Mutating a minibinder against a Weissella polyketide cyclase

The binder covered a largely hydrophobic helical surface, flanked by lysine- and arginine-bearing loops, on a Weissella protein of the polyketide cyclase / dehydrase and lipid transport family. All structures and binding outcomes here were computed, and none was measured.

Target sequence, possibly a single domain: MGPELFTNKIEISASEVTISEVLLNLKNILMWDREITDMRELDEKRFMVLRNRKSLNTREFISVMQINNQINYVSTRGKVEYVVIWTMDKIDYGRTRLTQTLHLKKKNKWVPISQIIRPIVQAAFVKNLRALKQFCEMEHVGQ

Starting binder, 65 residues: MEKVIRYPLKDVYKLAKELVKNSKKKDEIMEFFEKLFSEYEKKGKDYYDADEIMELVREFMDKED

Backbone model:
């Protein structure tokens, strides 16, 4: 695993189960990742993703895996390959702290440029994280 | 919601020198940021538009790939 680029945290008024279900179903990404313009399912756990010009990767494969209480999004085949590690801590009944940690691939030739513009990349992920919060909270209320 | 990143471009250049010192793409990356810094300083700006920088970075990576 390559260097950590950043860590973001957000409080979500939803259970860990609700958030996990949202994250484990990659089709939901269209509802909260504002850079994605199209997705195509390759198999149960892997999607090809097209992104707009505000993104480092215009095309990438995203896969999901769960290891214990950790959910990993693995991006491959883009110019910048990375892993997003999702962890959750229960705050209260129905309130969860979601932690998003991004690691770059160790041998990626674009690691230095990604690190140089880290504030820009991190800000884009915060924006998406806020949209994820809204999506999770709307799904919980909608029940 | 439009995002505006505010930090001095000369700090980005200083950071770049340290981060690329062992990179195979050192010269290309430094040239890219030197040009970017020069253009922004010529315009009198101490910060940059995040969307603009992301587009320029993507164009640089496409060119150098």
């Amino acid at each position: 695993m390559g260097p950590e680029l950043f860590t973001n945290k957000i409080e979500i008024s939803a259970s860990e189960v609700t958030i996990s279900e949202v994250l484990l179903n990659l089709k939901n990404i269209l509802m909260w990742d504002r850079e994605i313009t199209d997705m195509r399912e390759l198999d149960e756990k892997r999607f090809m993703v097209l992104r707009n010009r505000k993104s480092l990767n215009t095309r990438e494969f995203i896969s999901v895996m769960q290891i214990n209480n950790q959910i990993n999004y693995v991006s491959t085949r883009g110019k910048v390959e990375y892993v997003v590690i999702w962890t959750m801590d229960k705050i209260d009944y129905g309130r969860t702290r979601l932690t998003q940690t991004l690691h770059l691939k160790k041998k990626n030739k674009w690691v230095p440029i990604s690190q140089i513009i880290r504030p820009i990349v991190q800000a884009a992920f915060v924006k998406n994280l806020r949209a994820l919060k809204q999506f999770c909270e709307m799904e919980h209320v909608g029940q | 919601m439009e995002k505006v990143i505010r930090y001095p471009l000369k700090d980005v250049y200083k950071l770049a020198k340290e981060l690329v010192k062992n990179s195979k793409k050192k010269d290309e990356i430094m040239e890219f940021f030197e040009k970017l810094f020069s253009e922004y300083e010529k315009k009198g700006k101490d910060y940059y538009d995040a969307d603009e920088i992301m587009e320029l970075v993507r164009e640089f990576m496409d060119k150098e790939d």

The binder had three helices, the third running along the target. Each mutant was made from, and compared with, the best design so far, called the reference. Mutated positions always belong to the binder.

1. The first mutation was A to V at position 50, in helix 3, where alanine touched target I120. Against the target, it made for a better predicted binder and became the reference. V50 packed against target A124, and binder D51 gained a salt bridge to target K127. The larger side chain probably filled the space beside the target helix more fully.

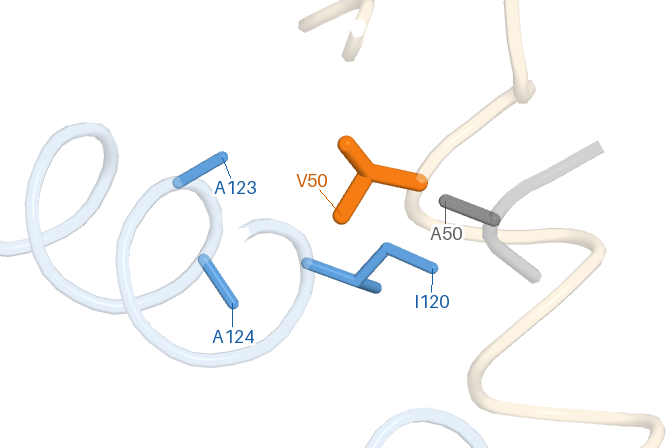
A to V at position 50 near target I120, A123 and A124, with the old side chain gray, the new one orange and target residues blue. Here and below, any dashes link polar atoms that lie close in one sampled model; only those that persist from model to model count as bonds in the text.

2. This mutant combined E to Y at position 2 with V to I at position 57. E2, in the N-terminal loop, touched target K127 and paired with R130; V57, in helix 3, touched target L56 and I117. Predicted binding was greatly diminished. Y2 found no steady partner, and I57 kept only I117. Giving up a salt bridge for nothing may have hurt, but either mutation could have been responsible.

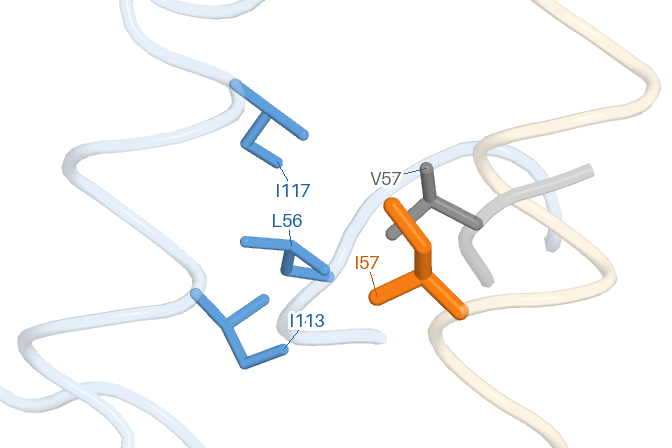
V to I at position 57, with target L56, I113 and I117.

3. The N-terminal loop received M to N at position 1, E to Y at position 2 and Y to F at position 7. M1 had no steady contact, E2 met target K127 and R130, and Y7 lay against target P119. The mutations left a much weaker predicted binder. The pose shifted, bringing F7 onto target I116, I117 and I120, while N1 and Y2 stayed unengaged. The new packing apparently did not offset the lost salt bridge and the departure of binder A16 and L19 from target I116.

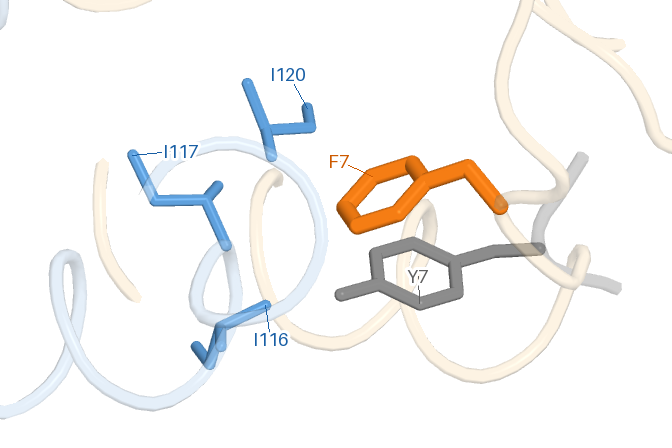
Y to F at position 7, with target I116, I117 and I120, and the old binder laid onto the new pose.

4. Here E to Y at position 2 accompanied E to D at position 55. E2 met target K127 and R130, and E55, in helix 3, rested against target K54. Judged against the reference, the modelled hold was far looser. Y2 touched K127 but could not pair ionically with R130, and the shorter D55 paired with target R53. Binder D51 also lost target K127, so weaker charge pairing along the target helix may have contributed.

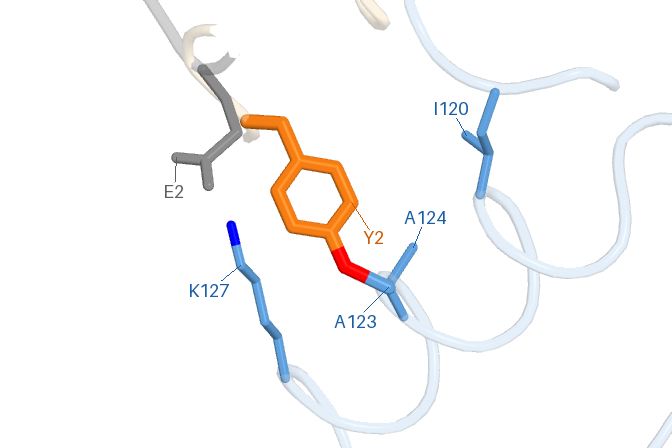
E to Y at position 2, with target I120, A123, A124 and K127, and the old binder laid onto the new pose.

5. Next came V to I at position 57 alone, where valine contacted target L56 and I117. The predicted result was a large loss of binding. I57 touched the same residues, so the contacts did not explain it. The site may have been too snug for another methyl group, and this mutation could have accounted for the loss in mutant 2.

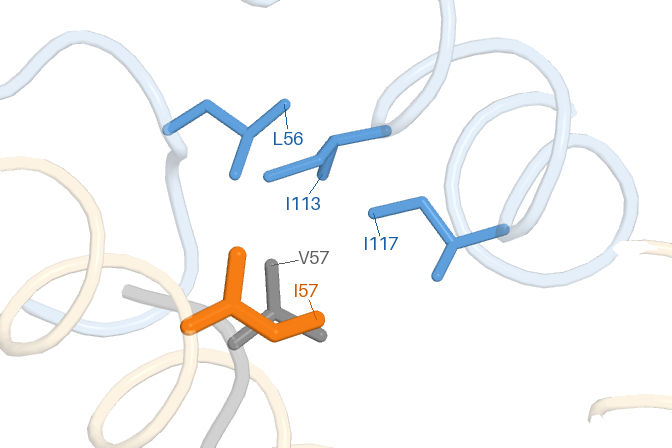
V to I at position 57, beside target L56, I113 and I117.

6. This mutant paired L to I at position 36 with V to I at position 57. L36, in helix 2, had no steady target contact, whereas V57 met target L56 and I117. The complex was predicted to be much less stable. I36 remained off the interface and I57 kept valine's partners, while binder V50 and D51 lost target A124 and K127. The position 57 mutation was probably sufficient explanation.

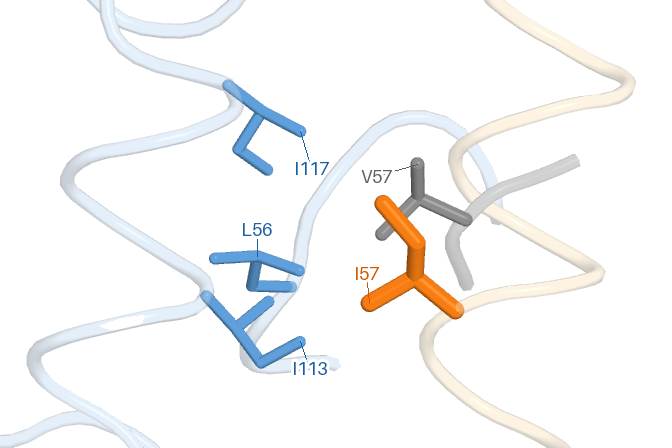
V to I at position 57, near target L56, I113 and I117.

7. The mutations were F to T at position 33, E to D at position 59 and D to P at position 62. F33, in helix 2, covered target I113, I116 and I117; in helix 3, E59 grazed target R53 and D62 paired with target K79. Together they made for a far worse predicted binder. The pose shifted, T33 and D59 had no steady contacts, and P62 touched target W110. Likely costs included removing a ring from the isoleucine patch and replacing a salt bridge with a helix-breaking proline.

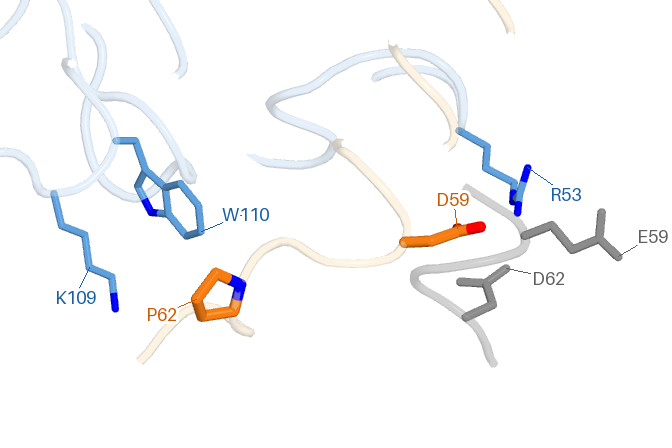
D to P at position 62 and E to D at position 59, with target R53, K109 and W110, and the old binder laid onto the new pose.

8. This mutant carried V to E at position 4, Y to M at position 48 and E to K at position 59. V4 contacted target P119 and I120, the loop residue Y48 also met I120, and E59 brushed target R53. Predicted binding was diminished. In a shifted pose, E4 only skimmed target K127, and M48 and K59 had no steady partners. Glutamate probably suited valine's hydrophobic site poorly, and lysine may have been repelled by R53.

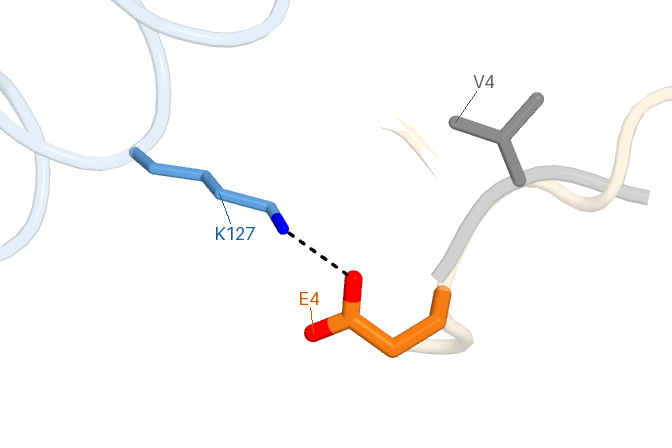
V to E at position 4, with target K127 and the old binder laid onto the new pose.

9. The mutations were L to W at position 19, V to T at position 20 and V to Y at position 50. In helix 1, L19 touched target Q115 and I116, and V20 touched target P112; V50 met target A124. They left a much weaker predicted binder. No reliable placement emerged, so new contacts could not be assigned. Large rings at closely packed sites may have caused crowding.

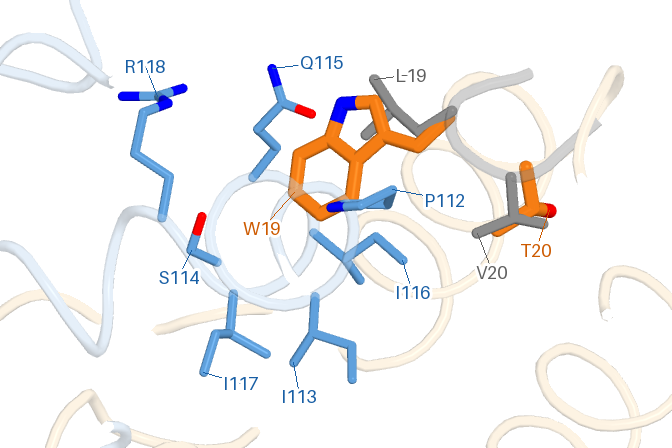
L to W at position 19 and V to T at position 20, with target P112 through R118 and the mutant laid onto the earlier pose.

10. This mutant joined E to D at position 55 with V to I at position 57, replacing residues that touched target K54 and target L56 and I117, respectively. Its modelled hold was far looser than the reference's. D55 paired with target R53 and I57 kept the same neighbours, but binder F33 and V50 lost target I113 and A124. The new salt bridge evidently did not rescue isoleucine at position 57.

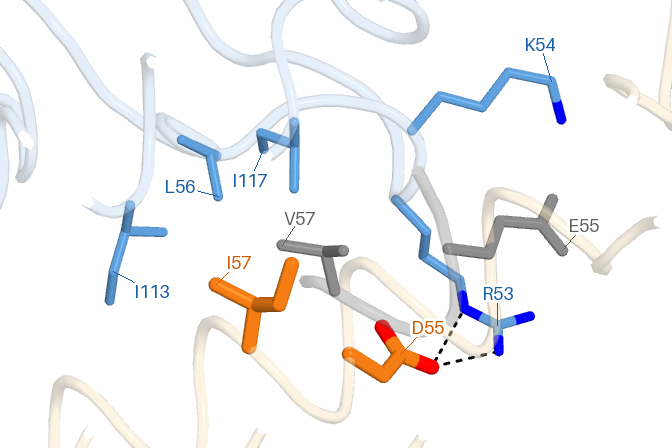
V to I at position 57 and E to D at position 55, with target R53, K54, L56, I113 and I117.

11. Here the mutations were V to N at position 4, L to A at position 15 and E to Y at position 55. V4 lay on target P119 and I120, L15 in helix 1 grazed target Q115 and I116, and E55 met target K54. The predicted result was a large loss of binding. N4 and A15 made no steady contacts, and Y55 scarcely reached target R53. Losing hydrophobic cover and an acid beside a basic loop could both have mattered.

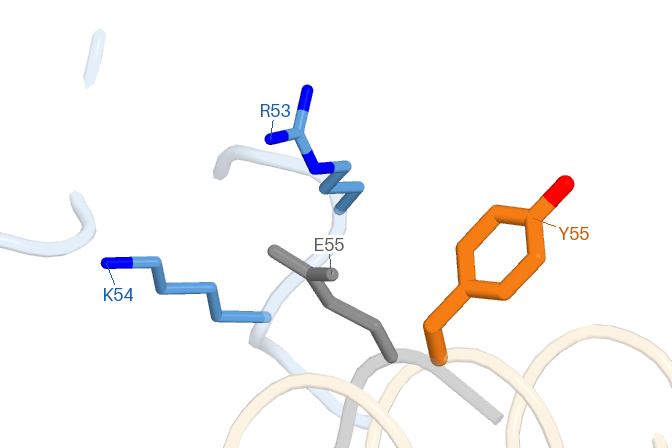
E to Y at position 55, with target R53 and K54.

12. This mutant had K to P at position 3, in the N-terminal loop, and E to K at position 18, in helix 1. Neither original residue touched the target steadily. The complex was predicted to be much less stable. Neither replacement made steady contact, but binder V50 and D51 lost target A124 and K127. Proline may have reshaped the loop, though the contacts gave no direct explanation.

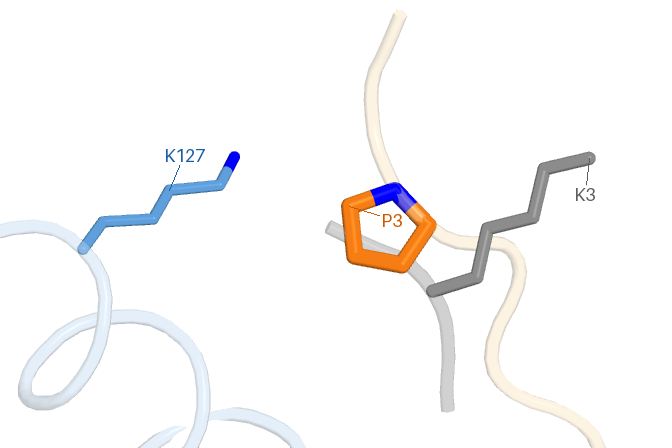
K to P at position 3, with target K127.

13. The sole mutation was E to A at position 52, a helix 3 site without steady target contact. It made for a far worse predicted binder. A52 was equally unengaged, yet binder V50, D51 and V57 lost target A124, K127 and L56, respectively. The cause was unclear; perhaps the glutamate had steadied the binder or complemented the target's positive surface from a distance.

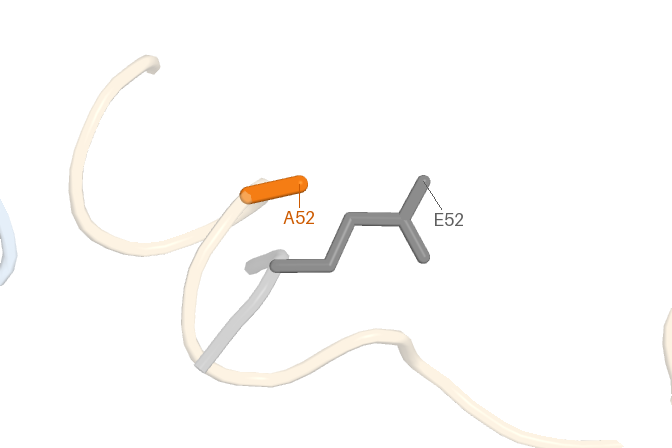
E to A at position 52, with no target residue close enough to draw.

14. This mutant combined L to Y at position 19, V to A at position 50 and D to S at position 62. L19 touched target Q115 and I116, V50 touched target A124, and D62 paired with target K79. Predicted binding was greatly diminished. Y19 added target P112, A50 returned to target I120, and S62 only brushed K79. Undoing the first mutation and removing a salt bridge probably outweighed any added packing.

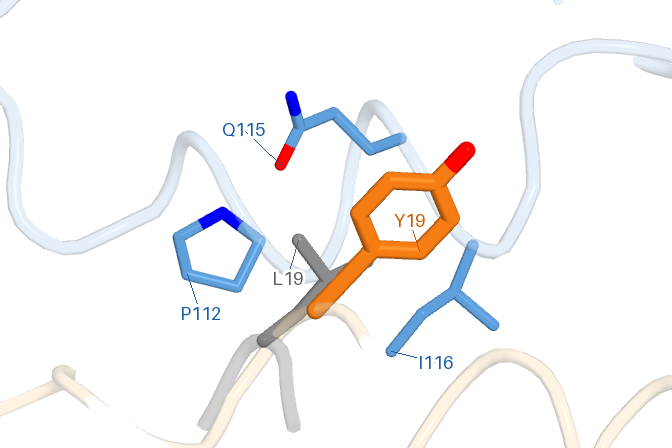
L to Y at position 19, with target P112, Q115 and I116.

15. The mutations were Y to F at position 7, Y to M at position 48 and I to G at position 53. Y7 touched target P119, while Y48 and the helix 3 residue I53 both touched target I120. They left a stronger predicted binder, which became the reference. The pose shifted: F7 covered target P119, I120 and A123, M48 had no steady contact, and G53 only grazed I120. Binder I5 reached target A123, and the backbone of binder K3 hydrogen-bonded to target R130. Removing bulk around I120 may have let the N-terminal loop settle in. The mutations at 7 and 48 had each appeared in a poorer mutant, so the combination probably mattered.

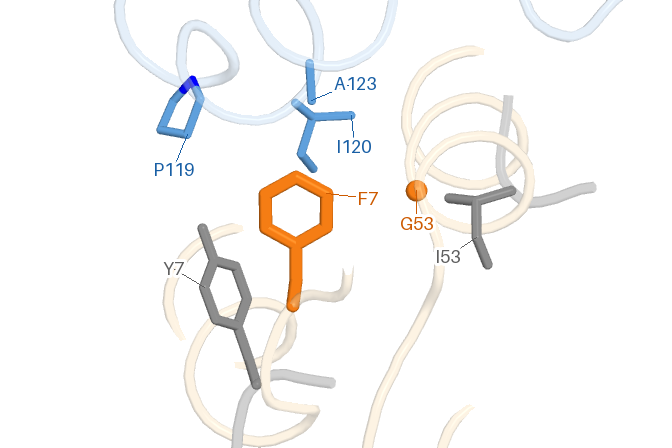
Y to F at position 7 and I to G at position 53, with target P119, I120 and A123, and the old binder laid onto the new pose.

16. This mutant carried L to G at position 15, E to K at position 59 and M to N at position 61. L15 now lay against target I116, I117 and I120, E59 paired with target R53, and M61, in helix 3, touched target K79 and W110. Judged against the reference, the modelled hold was far looser. The binder could not be placed with confidence. Stripping away hydrophobic side chains and reversing a paired charge were plausible causes, but could not be separated.

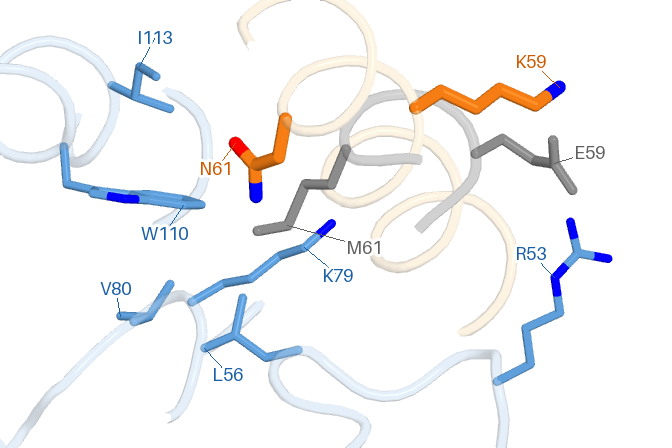
M to N at position 61 and E to K at position 59, with target R53, L56, K79, V80, W110 and I113.

17. Here E to Y at position 2 accompanied N to W at position 22. In the current pose E2 touched target R130 without a salt bridge, and N22, in helix 1, had no steady contact. The predicted result was an improvement in binding, and this mutant became the reference. Y2 packed against target I10, R130 and K133, and W22 against target W110, P112 and I113. The rings probably buried additional surface at both ends of the target helix, though neither was tested alone. Unlike in mutants 2 to 4, tyrosine had no salt bridge to displace.

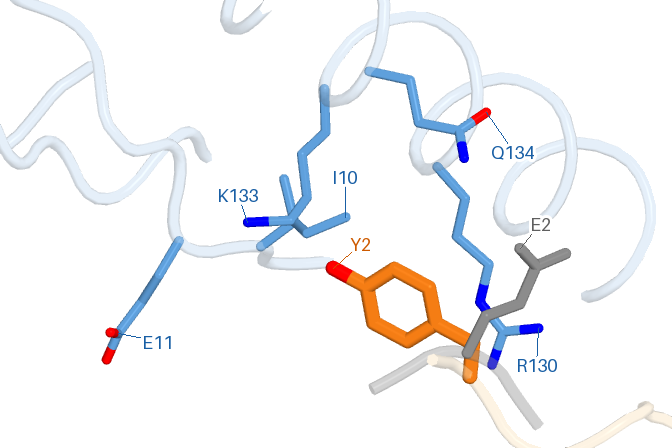
E to Y at position 2, with target I10, E11, R130, K133 and Q134.

18. The mutations were L to I at position 19, M to L at position 61 and E to A at position 64. L19 contacted target I113, I116 and I117, while M61 and E64, late in helix 3, touched target W110. The complex was predicted to be much less stable. I19 only skimmed I116 and I117. L61 and A64 kept W110, and L61 added target V80 and a backbone hydrogen bond to target K79, but binder D62 lost its salt bridge to K79. That loss and isoleucine's poorer reach into the hydrophobic patch may both have counted.

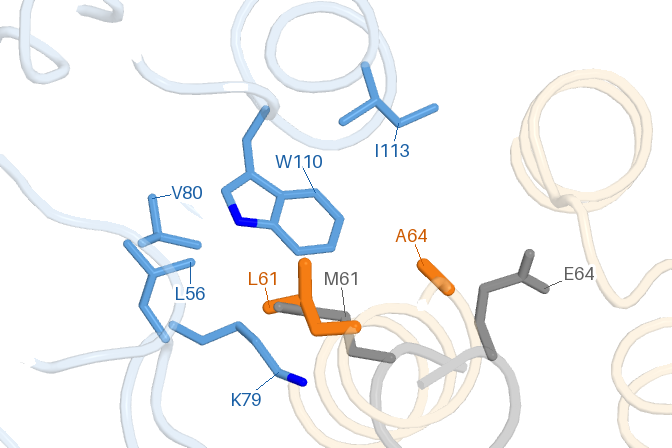
M to L at position 61 and E to A at position 64, with target L56, K79, V80, W110 and I113.

The best design overall was mutant 17, which had a confidently modelled interface and was predicted to bind far better than the start. It carried Y2, F7, W22, M48, V50 and G53 as its mutations.

Final binder: MYKVIRFPLKDVYKLAKELVKWSKKKDEIMEFFEKLFSEYEKKGKDYMDVDEGMELVREFMDKED

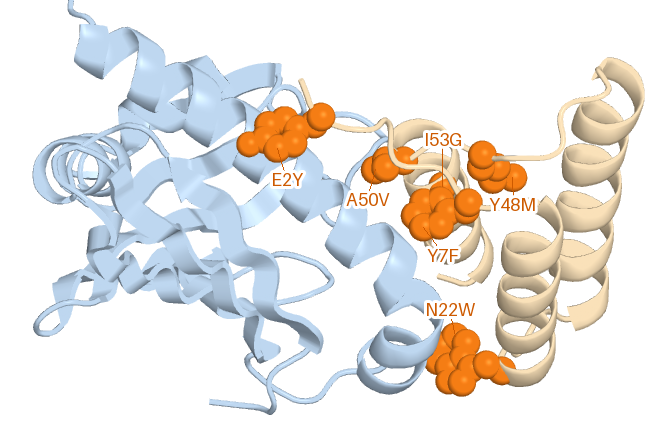
The final complex, with the target pale blue, the binder pale orange and side chains that differ from the start as orange spheres.

For this target, the predictions favored hydrophobic cover along the helix from I113 to A124, supplied by binder F7, L15, L19, V50, M54 and V57. Fit mattered: valine was preferred to alanine at position 50 and to isoleucine at position 57. They also favored aromatic residues at the edges, with binder W22 beside target W110 and P112, and binder Y2 beside target I10, R130 and K133. That tyrosine appeared in an improved mutant only after the pose had shifted with F7, M48 and G53.

Around this core, the predictions favored acids facing the target's basic residues: binder D51 with K54 and K127, E59 with R53, D62 with R53 and K79, and D65 with K79 and K109. They argued against isoleucine at position 57 and against replacing E52 with alanine, despite its lack of contacts. Less certainly, because these mutations came in groups, they argued against lysine at position 59, losing the acid at 62, replacing L19, and small or polar residues at positions 4, 15, 33 and 61.